The target in this notebook is a DUF3127 domain-containing protein from Planctomycetia, possibly one domain of a longer chain. All poses and binding outcomes here come from computation; nothing has been measured at the bench.

Target sequence: MSDSTVSGQVLLIEPVRSFGQSGFRKRLVVIQQARGKTTNYVPLDFVGDACSSVDDLREGDVIRVTYRLSGRRWQRDETAEVRYFLSVEALSFDFVEDARPPARPSGGSERRASRNAQTADSPF

The site on the target mixes charge with aromatic surface. Its strands present R17, F19, F24, K26, R72, R73, W74 and F85, and two loops, G20 to G23 and Q75 to E78, border them. The binder is an 88-residue minibinder. In the starting pose its helix 1 sits over F24 and the G20 loop, helix 2 runs past R76, W74, F85 and F19, and strand 1 lies along Q75 to E78.

Starting binder: SRRERYLQIADALEGFLKELDKEGVTDPDEIIDRYMEFALDIGVMFYNLMKKGSNYVFEEEDGGLLYIPAKTPREAIEKAAEKLKNLQ

Predicted complex (target, then binder):
Amino acid sequence: MSDSTVSGQVLLIEPVRSFGQSGFRKRLVVIQQARGKTTNYVPLDFVGDACSSVDDLREGDVIRVTYRLSGRRWQRDETAEVRYFLSVEALSFDFVEDARPPARPSGGSERRASRNAQTADSPF
Amino acid sequence: SRRERYLQIADALEGFLKELDKEGVTDPDEIIDRYMEFALDIGVMFYNLMKKGSNYVFEEEDGGLLYIPAKTPREAIEKAAEKLKNLQ
């Protein structure tokens, strides 16, 4: 059984939101995925301790995110409509080497901006 | 820890009540709607606030339930915050 993962390019990184003094923390990151002629957008919630890992992200980074689904149920009283909400909780991520360089080199490296995420960080 | 989690939730509930007061929100139906937005914002520690008979029921993500006797949702939230501060 494999972990649940989703990959995409970071489109948006919001500031940390805090709730109360003692630190419920949440940070939204949206990744995008090309789907033929359209773009799919996946909002990811980094919560608690995971918020600090987002400091390593920048718009444009290509990442693979390990996630779990968090479903919420809401009903204001026993006779009211029940509503369901879904969020994607990011547990961790890895940088993914850019697989679509302009030229088609062996190994899938982008032309110059290869991340080399599986080995070492670049100076940038 | 569980104790730290309860204190964090209580603090968030009190902050929510202070915002209602600053904005002059007193209508029970509006308070419940605002609470839903607030609860969605706090994520995995989401507490559903549901009126059930003479109680309001708070529901945790993991299925725990907190029953609070109250006549209004504001009273329910206030009592829940106090109760959470005192749990071990």

Round 1 tests D41E/I42A against the starting design. This binder is predicted to bind more strongly than the running best, so both changes are carried forward. Both positions are on helix 2. D41 forms a salt bridge with the target's R17, rests on F19, and hydrogen-bonds K26 through its backbone. E41 keeps all of that and also lies against R17. I42 touches F19, and the smaller A42 still does. The gain may come from the longer acid covering more of R17, but the two changes are not separated.

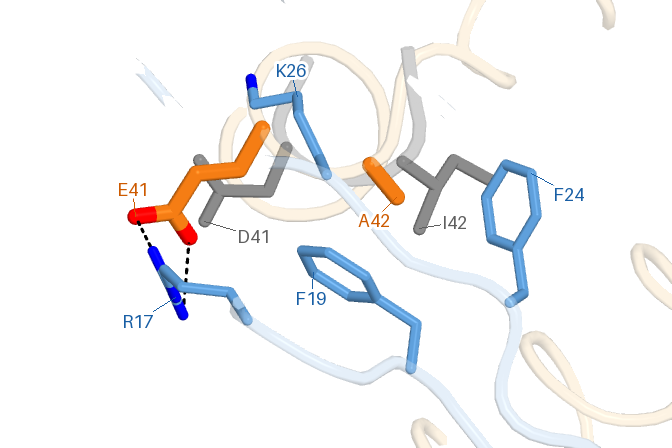
Close-up of D41E/I42A near target residues R17, F19, F24 and K26, with the old side chains gray, the new ones orange and the target's residues blue. These views use one predicted model apiece and draw its polar contacts as dashes; only those that persist from model to model count as bonds in the text.

Round 2 takes D11F/M36V. If the binder is given this pair, it will likely bind the target worse, and the running best stays. On helix 1, D11 sits against G20, Q21 and S22, and its side chain hydrogen-bonds S22 and the backbone of Q21 and S22. On helix 2, M36 covers W74. The model finds no settled pose for the new pair, so replacement contacts can't be read. A likely factor is that phenylalanine's side chain cannot form the hydrogen bonds that aspartate does.

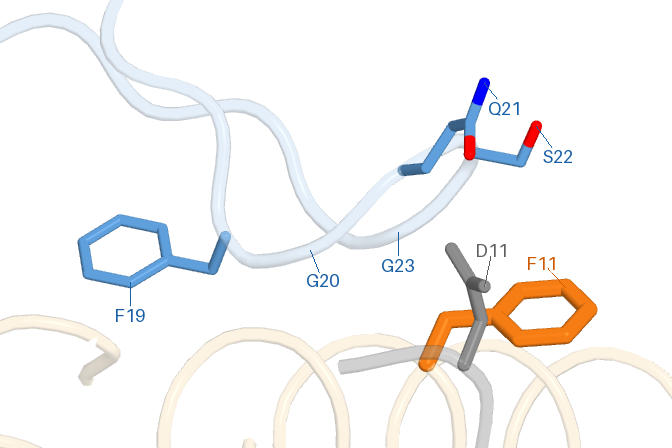
Close-up of D11F near target residues F19, G20, Q21, S22 and G23.

Round 3 is D33E/M36L, both on helix 2. For binding to the target, the pair is predicted to be detrimental, and it is dropped. D33 pairs its negative charge with the target's R76, while M36 covers W74. Glutamate keeps the charge and leucine stays oily, yet the model can't place the changed binder with confidence. The old contacts alone don't explain why such conservative swaps cost so much.

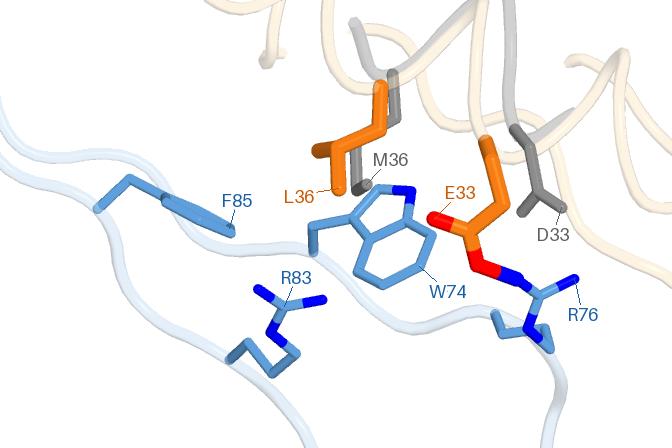
Close-up of M36L and D33E near target residues W74, R76, R83 and F85.

Round 4 tries D11T/D29Q. After this change, the binder is expected to hold on to the target more loosely than the running best does, so the running best is unchanged. D11 is the helix 1 residue that hydrogen-bonds the Q21 and S22 loop. D29, at the start of the helix 2 contacts, forms a salt bridge with R76, lies against it, and hydrogen-bonds it through its backbone. No reliable pose comes back. Glutamine is neutral and cannot replace the salt bridge to R76, which may be part of the loss.

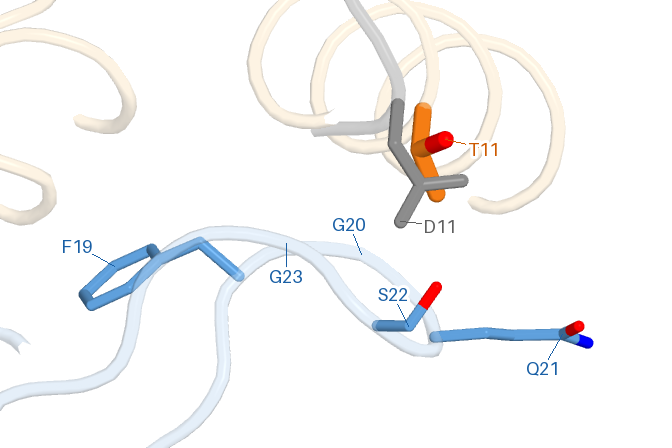
Close-up of D11T near target residues F19, G20, Q21, S22 and G23.

Round 5 evaluates A12I/M50K. This binder is predicted to bind more weakly than the running best, and neither change is kept. On helix 1, A12 touches F19, and I12 reaches both F19 and F24. On strand 1, M50 spans Q75, R76, D77 and E78, whereas K50 meets only R76. The side chain of N48 also loses its hydrogen bond to the backbone of Q75. Lysine beside R76 puts two positive charges close together, a plausible reason for the drop.

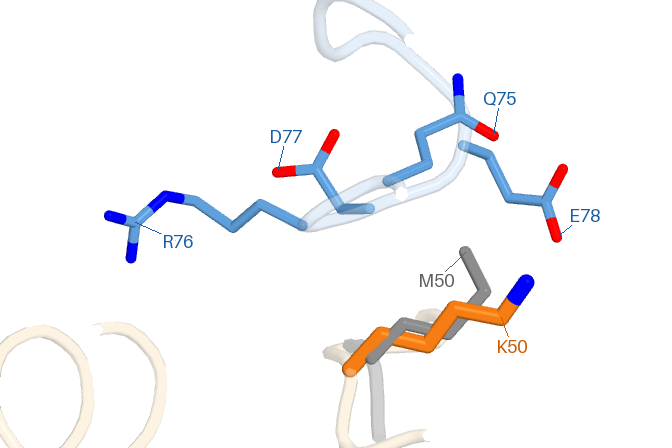
Close-up of M50K near target residues Q75, R76, D77 and E78.

Round 6 moves to K51E/G53V. If the binder is given both, it will likely bind the target worse, so the running best holds. K51, on strand 1, shares a backbone-to-backbone hydrogen bond with R76, and the backbone of G53, in the following loop, hydrogen-bonds E78. Both bonds disappear. E51 makes only slight contact with E78, V53 has no lasting contact, and M50 comes away from D77. Glutamate near E78 sets like charges together, which probably doesn't help.

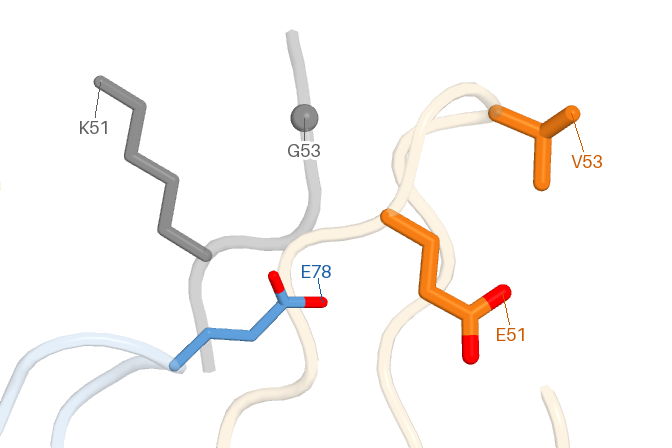
Close-up of K51E and G53V near target residue E78, with the old binder laid onto the new pose.

Round 7 pairs E41N/M50A. For binding to the target, this combination is predicted to be strongly detrimental, far below the running best, which stays. E41 on helix 2 holds R17 by a salt bridge, rests on F19, and hydrogen-bonds K26 through its backbone. M50 on strand 1 spans Q75 to E78. The new binder has no dependable pose. Asparagine has no charge to offer R17, a likely contributor, though M50A may share the blame.

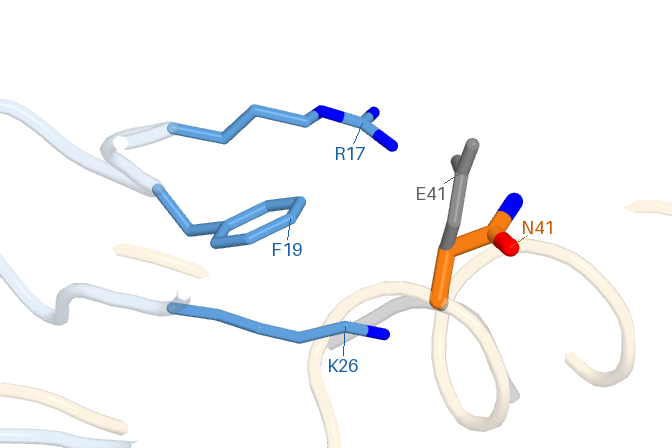
Close-up of E41N near target residues R17, F19 and K26.

Round 8 returns to helix 2 with Y35G/E41K. After this change, the binder is predicted to hold on to the target more loosely than the running best does, and it is set aside. Y35 lies against W74, and E41 makes the salt bridge to R17. The model does not settle on a placement for G35 or K41. Lysine would bring a positive charge to a spot already occupied by R17 and K26, so repulsion is a reasonable inference.

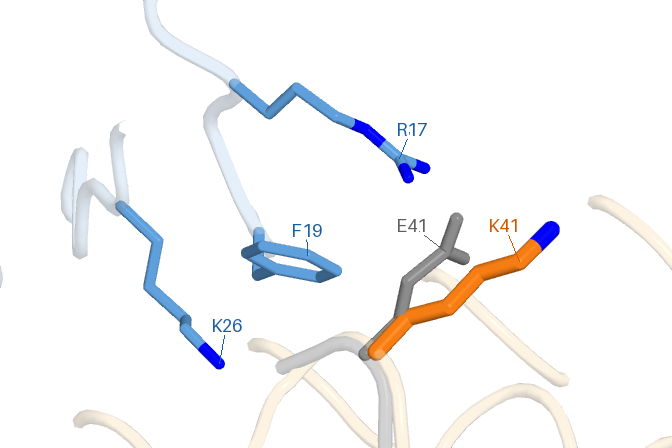
Close-up of E41K near target residues R17, F19 and K26.

Round 9 evaluates D33I/Y35S, again on helix 2. This binder is predicted to bind far more weakly than the running best, which is retained. D33 supplies a salt bridge to R76, and Y35 lies against W74. With both replaced, the pose is too uncertain to read. Isoleucine carries no charge to pair with R76, which may account for some of this large drop; the part played by Y35S can't be isolated.

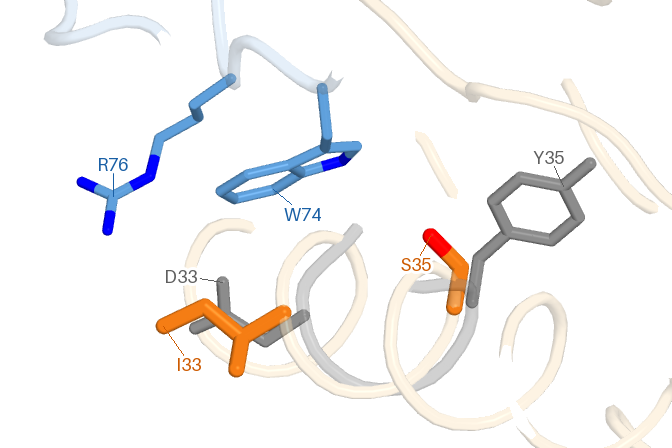
Close-up of D33I and Y35S near target residues W74 and R76.

Round 10 combines A42F/M50A. If the binder is given these, it will likely bind the target worse, and the running best remains. F42 on helix 2 meets F19, as A42 does, and adds F24. A50 on strand 1 keeps just a light touch on Q75 and R76, where M50 spans Q75 to E78. Elsewhere, E41 leaves F19, K52 leaves E78, and N48 loses its side-chain hydrogen bond to the backbone of Q75. The large phenylalanine ring may crowd E41 away from F19.

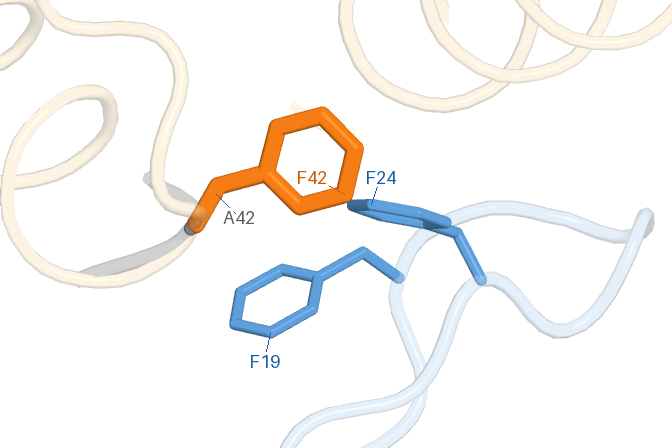
Close-up of A42F near target residues F19 and F24.

Round 11 is a triple, D33Y/M36I/G43E. For binding to the target, it is predicted to be strongly detrimental, so none of it is carried forward. D33 has its salt bridge with R76, M36 covers W74, and G43, in the loop after helix 2, only grazes R72. The changed binder has no trustworthy pose. Tyrosine would not normally carry the negative charge that D33 gives R76, one probable cause among three changes that can't be told apart.

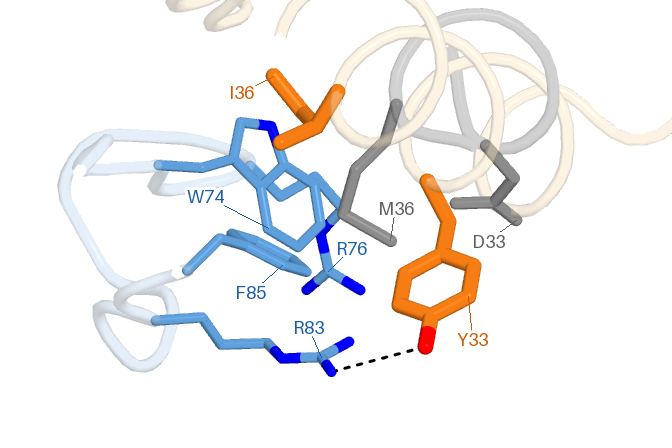
Close-up of M36I and D33Y near target residues W74, R76, R83 and F85.

Round 12 tests A12K/E41D. After this change, the binder is expected to hold on to the target more loosely than the running best does, and the running best stands. D41 keeps every contact of E41: R17, F19 and the backbone bond to K26. L40 even gains a backbone hydrogen bond to K26. On helix 1, K12 touches F24 instead of F19, and N48 loses its side-chain bond to the backbone of Q75. A charged lysine may suit this phenylalanine patch less well than alanine.

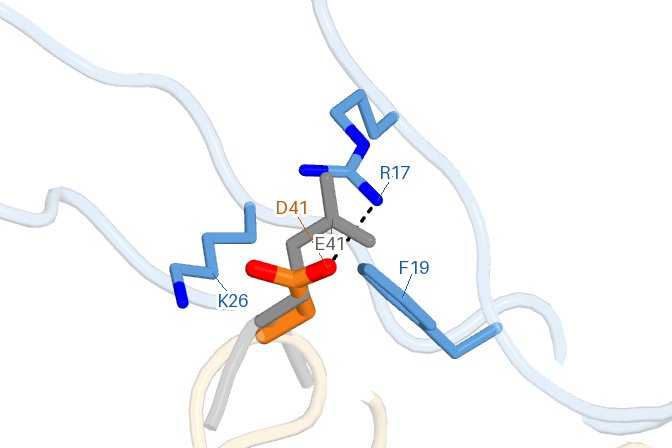
Close-up of E41D near target residues R17, F19 and K26.

Round 13 evaluates M45L/E61V, both in loops. This binder is predicted to bind more strongly than the running best and replaces it. M45 has no lasting contact in the running best, while L45 settles against R72, W74 and F85. Position 61 touches nothing on the target before or after. N48 again gives up its side-chain bond to the backbone of Q75, evidently a tolerable loss here. Oily leucine beside W74 and F85 is a sensible match, though E61V is not ruled out as a contributor.

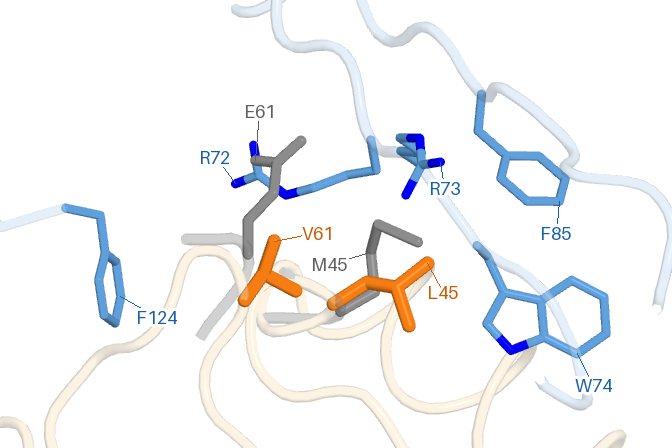
Close-up of M45L and E61V near target residues R72, R73, W74, F85 and F124.

Round 14 adds V44G/L65K to that new running best. If the binder is given this pair, it will likely bind the target worse, so it is not kept. V44 and L65 are loop residues without steady target contacts; G44 now brushes R72, and K65 still meets nothing. Around them, L45 trades R72 and W74 for F24, N48 gains W74, and M36 loses F85. These gains and losses are mixed, and they don't show why the prediction falls.

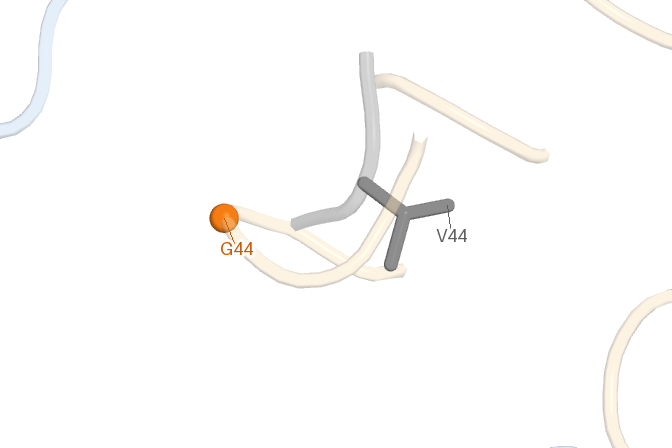
Close-up of V44G, with the old binder laid onto the new pose and no target residue close enough to be drawn.

Round 15 is I9S/V44G/M50S. For binding to the target, this triple is predicted to be beneficial, and it becomes the running best. On helix 1, I9 rests on F124, while S9 just reaches F24. G44 also grazes F24. S50 on strand 1 keeps R76 but gives up Q75, D77 and E78. L45 leaves R72 and W74, and M36 leaves F85. In return, D11's side chain gains a hydrogen bond to the backbone of G23, A12 meets F24, and I32 meets W74. Small, polar serine may suit the charged surface around R76, but the three changes are not separated.

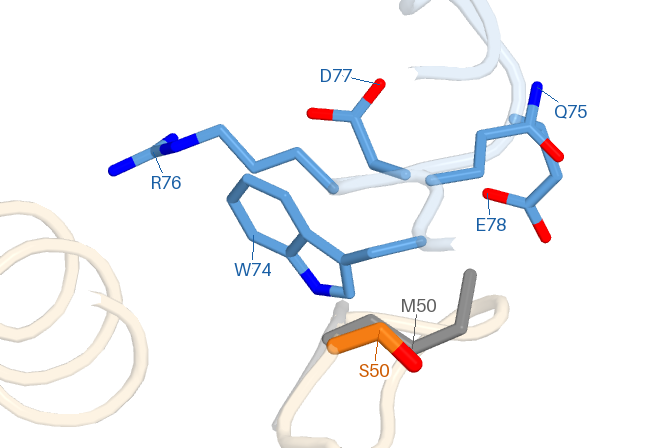
Close-up of M50S near target residues W74, Q75, R76, D77 and E78.

Round 16 tries F46R/A70R. After this change, the binder is predicted to hold on to the target far more loosely than the running best does, so the running best stays. F46, in the loop before strand 1, only skims R72. R46 instead forms a salt bridge with D121, hydrogen-bonds the backbone of S122 through its side chain, and meets F124, including a backbone-to-backbone bond. Position 70 has no steady contact either way. The pose shifts: D29 loses its salt bridge with R76, A12 and L45 leave F24, and M36 gains F85. Attraction between arginine and acidic D121 may favor this shifted pose at the main site's expense.

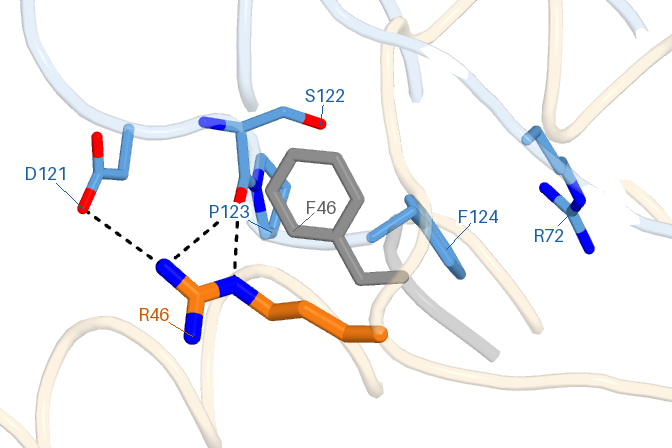
Close-up of F46R near target residues R72, D121, S122, P123 and F124.

Round 17 evaluates I32T/M36F/E41D, all on helix 2. This binder is predicted to bind far more weakly than the running best, which is kept. T32 only brushes W74 and R76, where I32 sits firmly on W74. F36 spreads over R72, W74 and F85, and D41 keeps its earlier contacts and adds a salt bridge with K26. Yet D29 loses both its salt bridge and its backbone bond to R76, and Y47 loses its backbone bond to R72. The bulkier ring at 36 may disturb the helix's fit, but the triple doesn't isolate it.

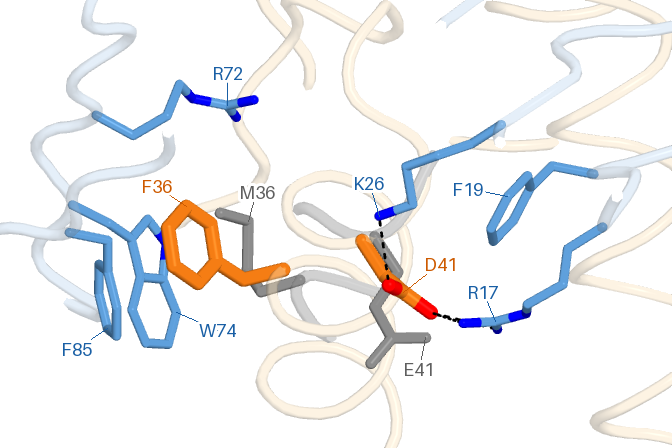
Close-up of E41D and M36F near target residues R17, F19, K26, R72, W74 and F85.

The best design overall is the one from round 15, predicted to bind far better than the start. It carries I9S, D41E, I42A, V44G, M45L, M50S and E61V.

Final binder: SRRERYLQSADALEGFLKELDKEGVTDPDEIIDRYMEFALEAGGLFYNLSKKGSNYVFEEVDGGLLYIPAKTPREAIEKAAEKLKNLQ

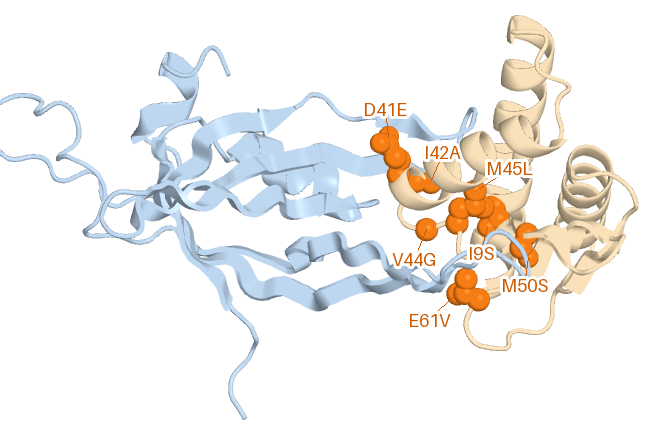
The whole final complex, target pale blue and binder pale orange, with the side chains that differ from the start as orange spheres.

Taken together, the predictions favor a binder that answers this target's positive charges with acids. D29 and D33 pair with R76, and E41 pairs with R17. Neutral replacements at all three positions, and lysine at 41, appear only in losing rounds. Acid alone may not be enough, since D33E and E41D also lose, though always alongside other changes. D11 is favored for its side-chain hydrogen bonds to the backbone of Q21, S22 and G23; neither phenylalanine nor threonine is predicted to do well there.

Next to the aromatics, the predictions favor modest, oily side chains: A12 and L45 on F24, I32 and M36 on W74, and A42 on F19. Valine, leucine, isoleucine and phenylalanine at 36 all sit in losing combinations, as do isoleucine and lysine at 12 and phenylalanine at 42. More aromatic contact is therefore no guarantee of a better prediction.

Along strand 1, serine at 50 belongs to the best design, while lysine and alanine there lose in company. The backbone bonds of K51 to R76 and G53 to E78 look worth protecting. What the predictions advise against is positive charge near R17 or R76, bulk at 42, and arginine at 46, which comes with a shift toward the target's D121 to F124 stretch. Because every round joins at least two changes, each of these preferences remains a lead to test singly.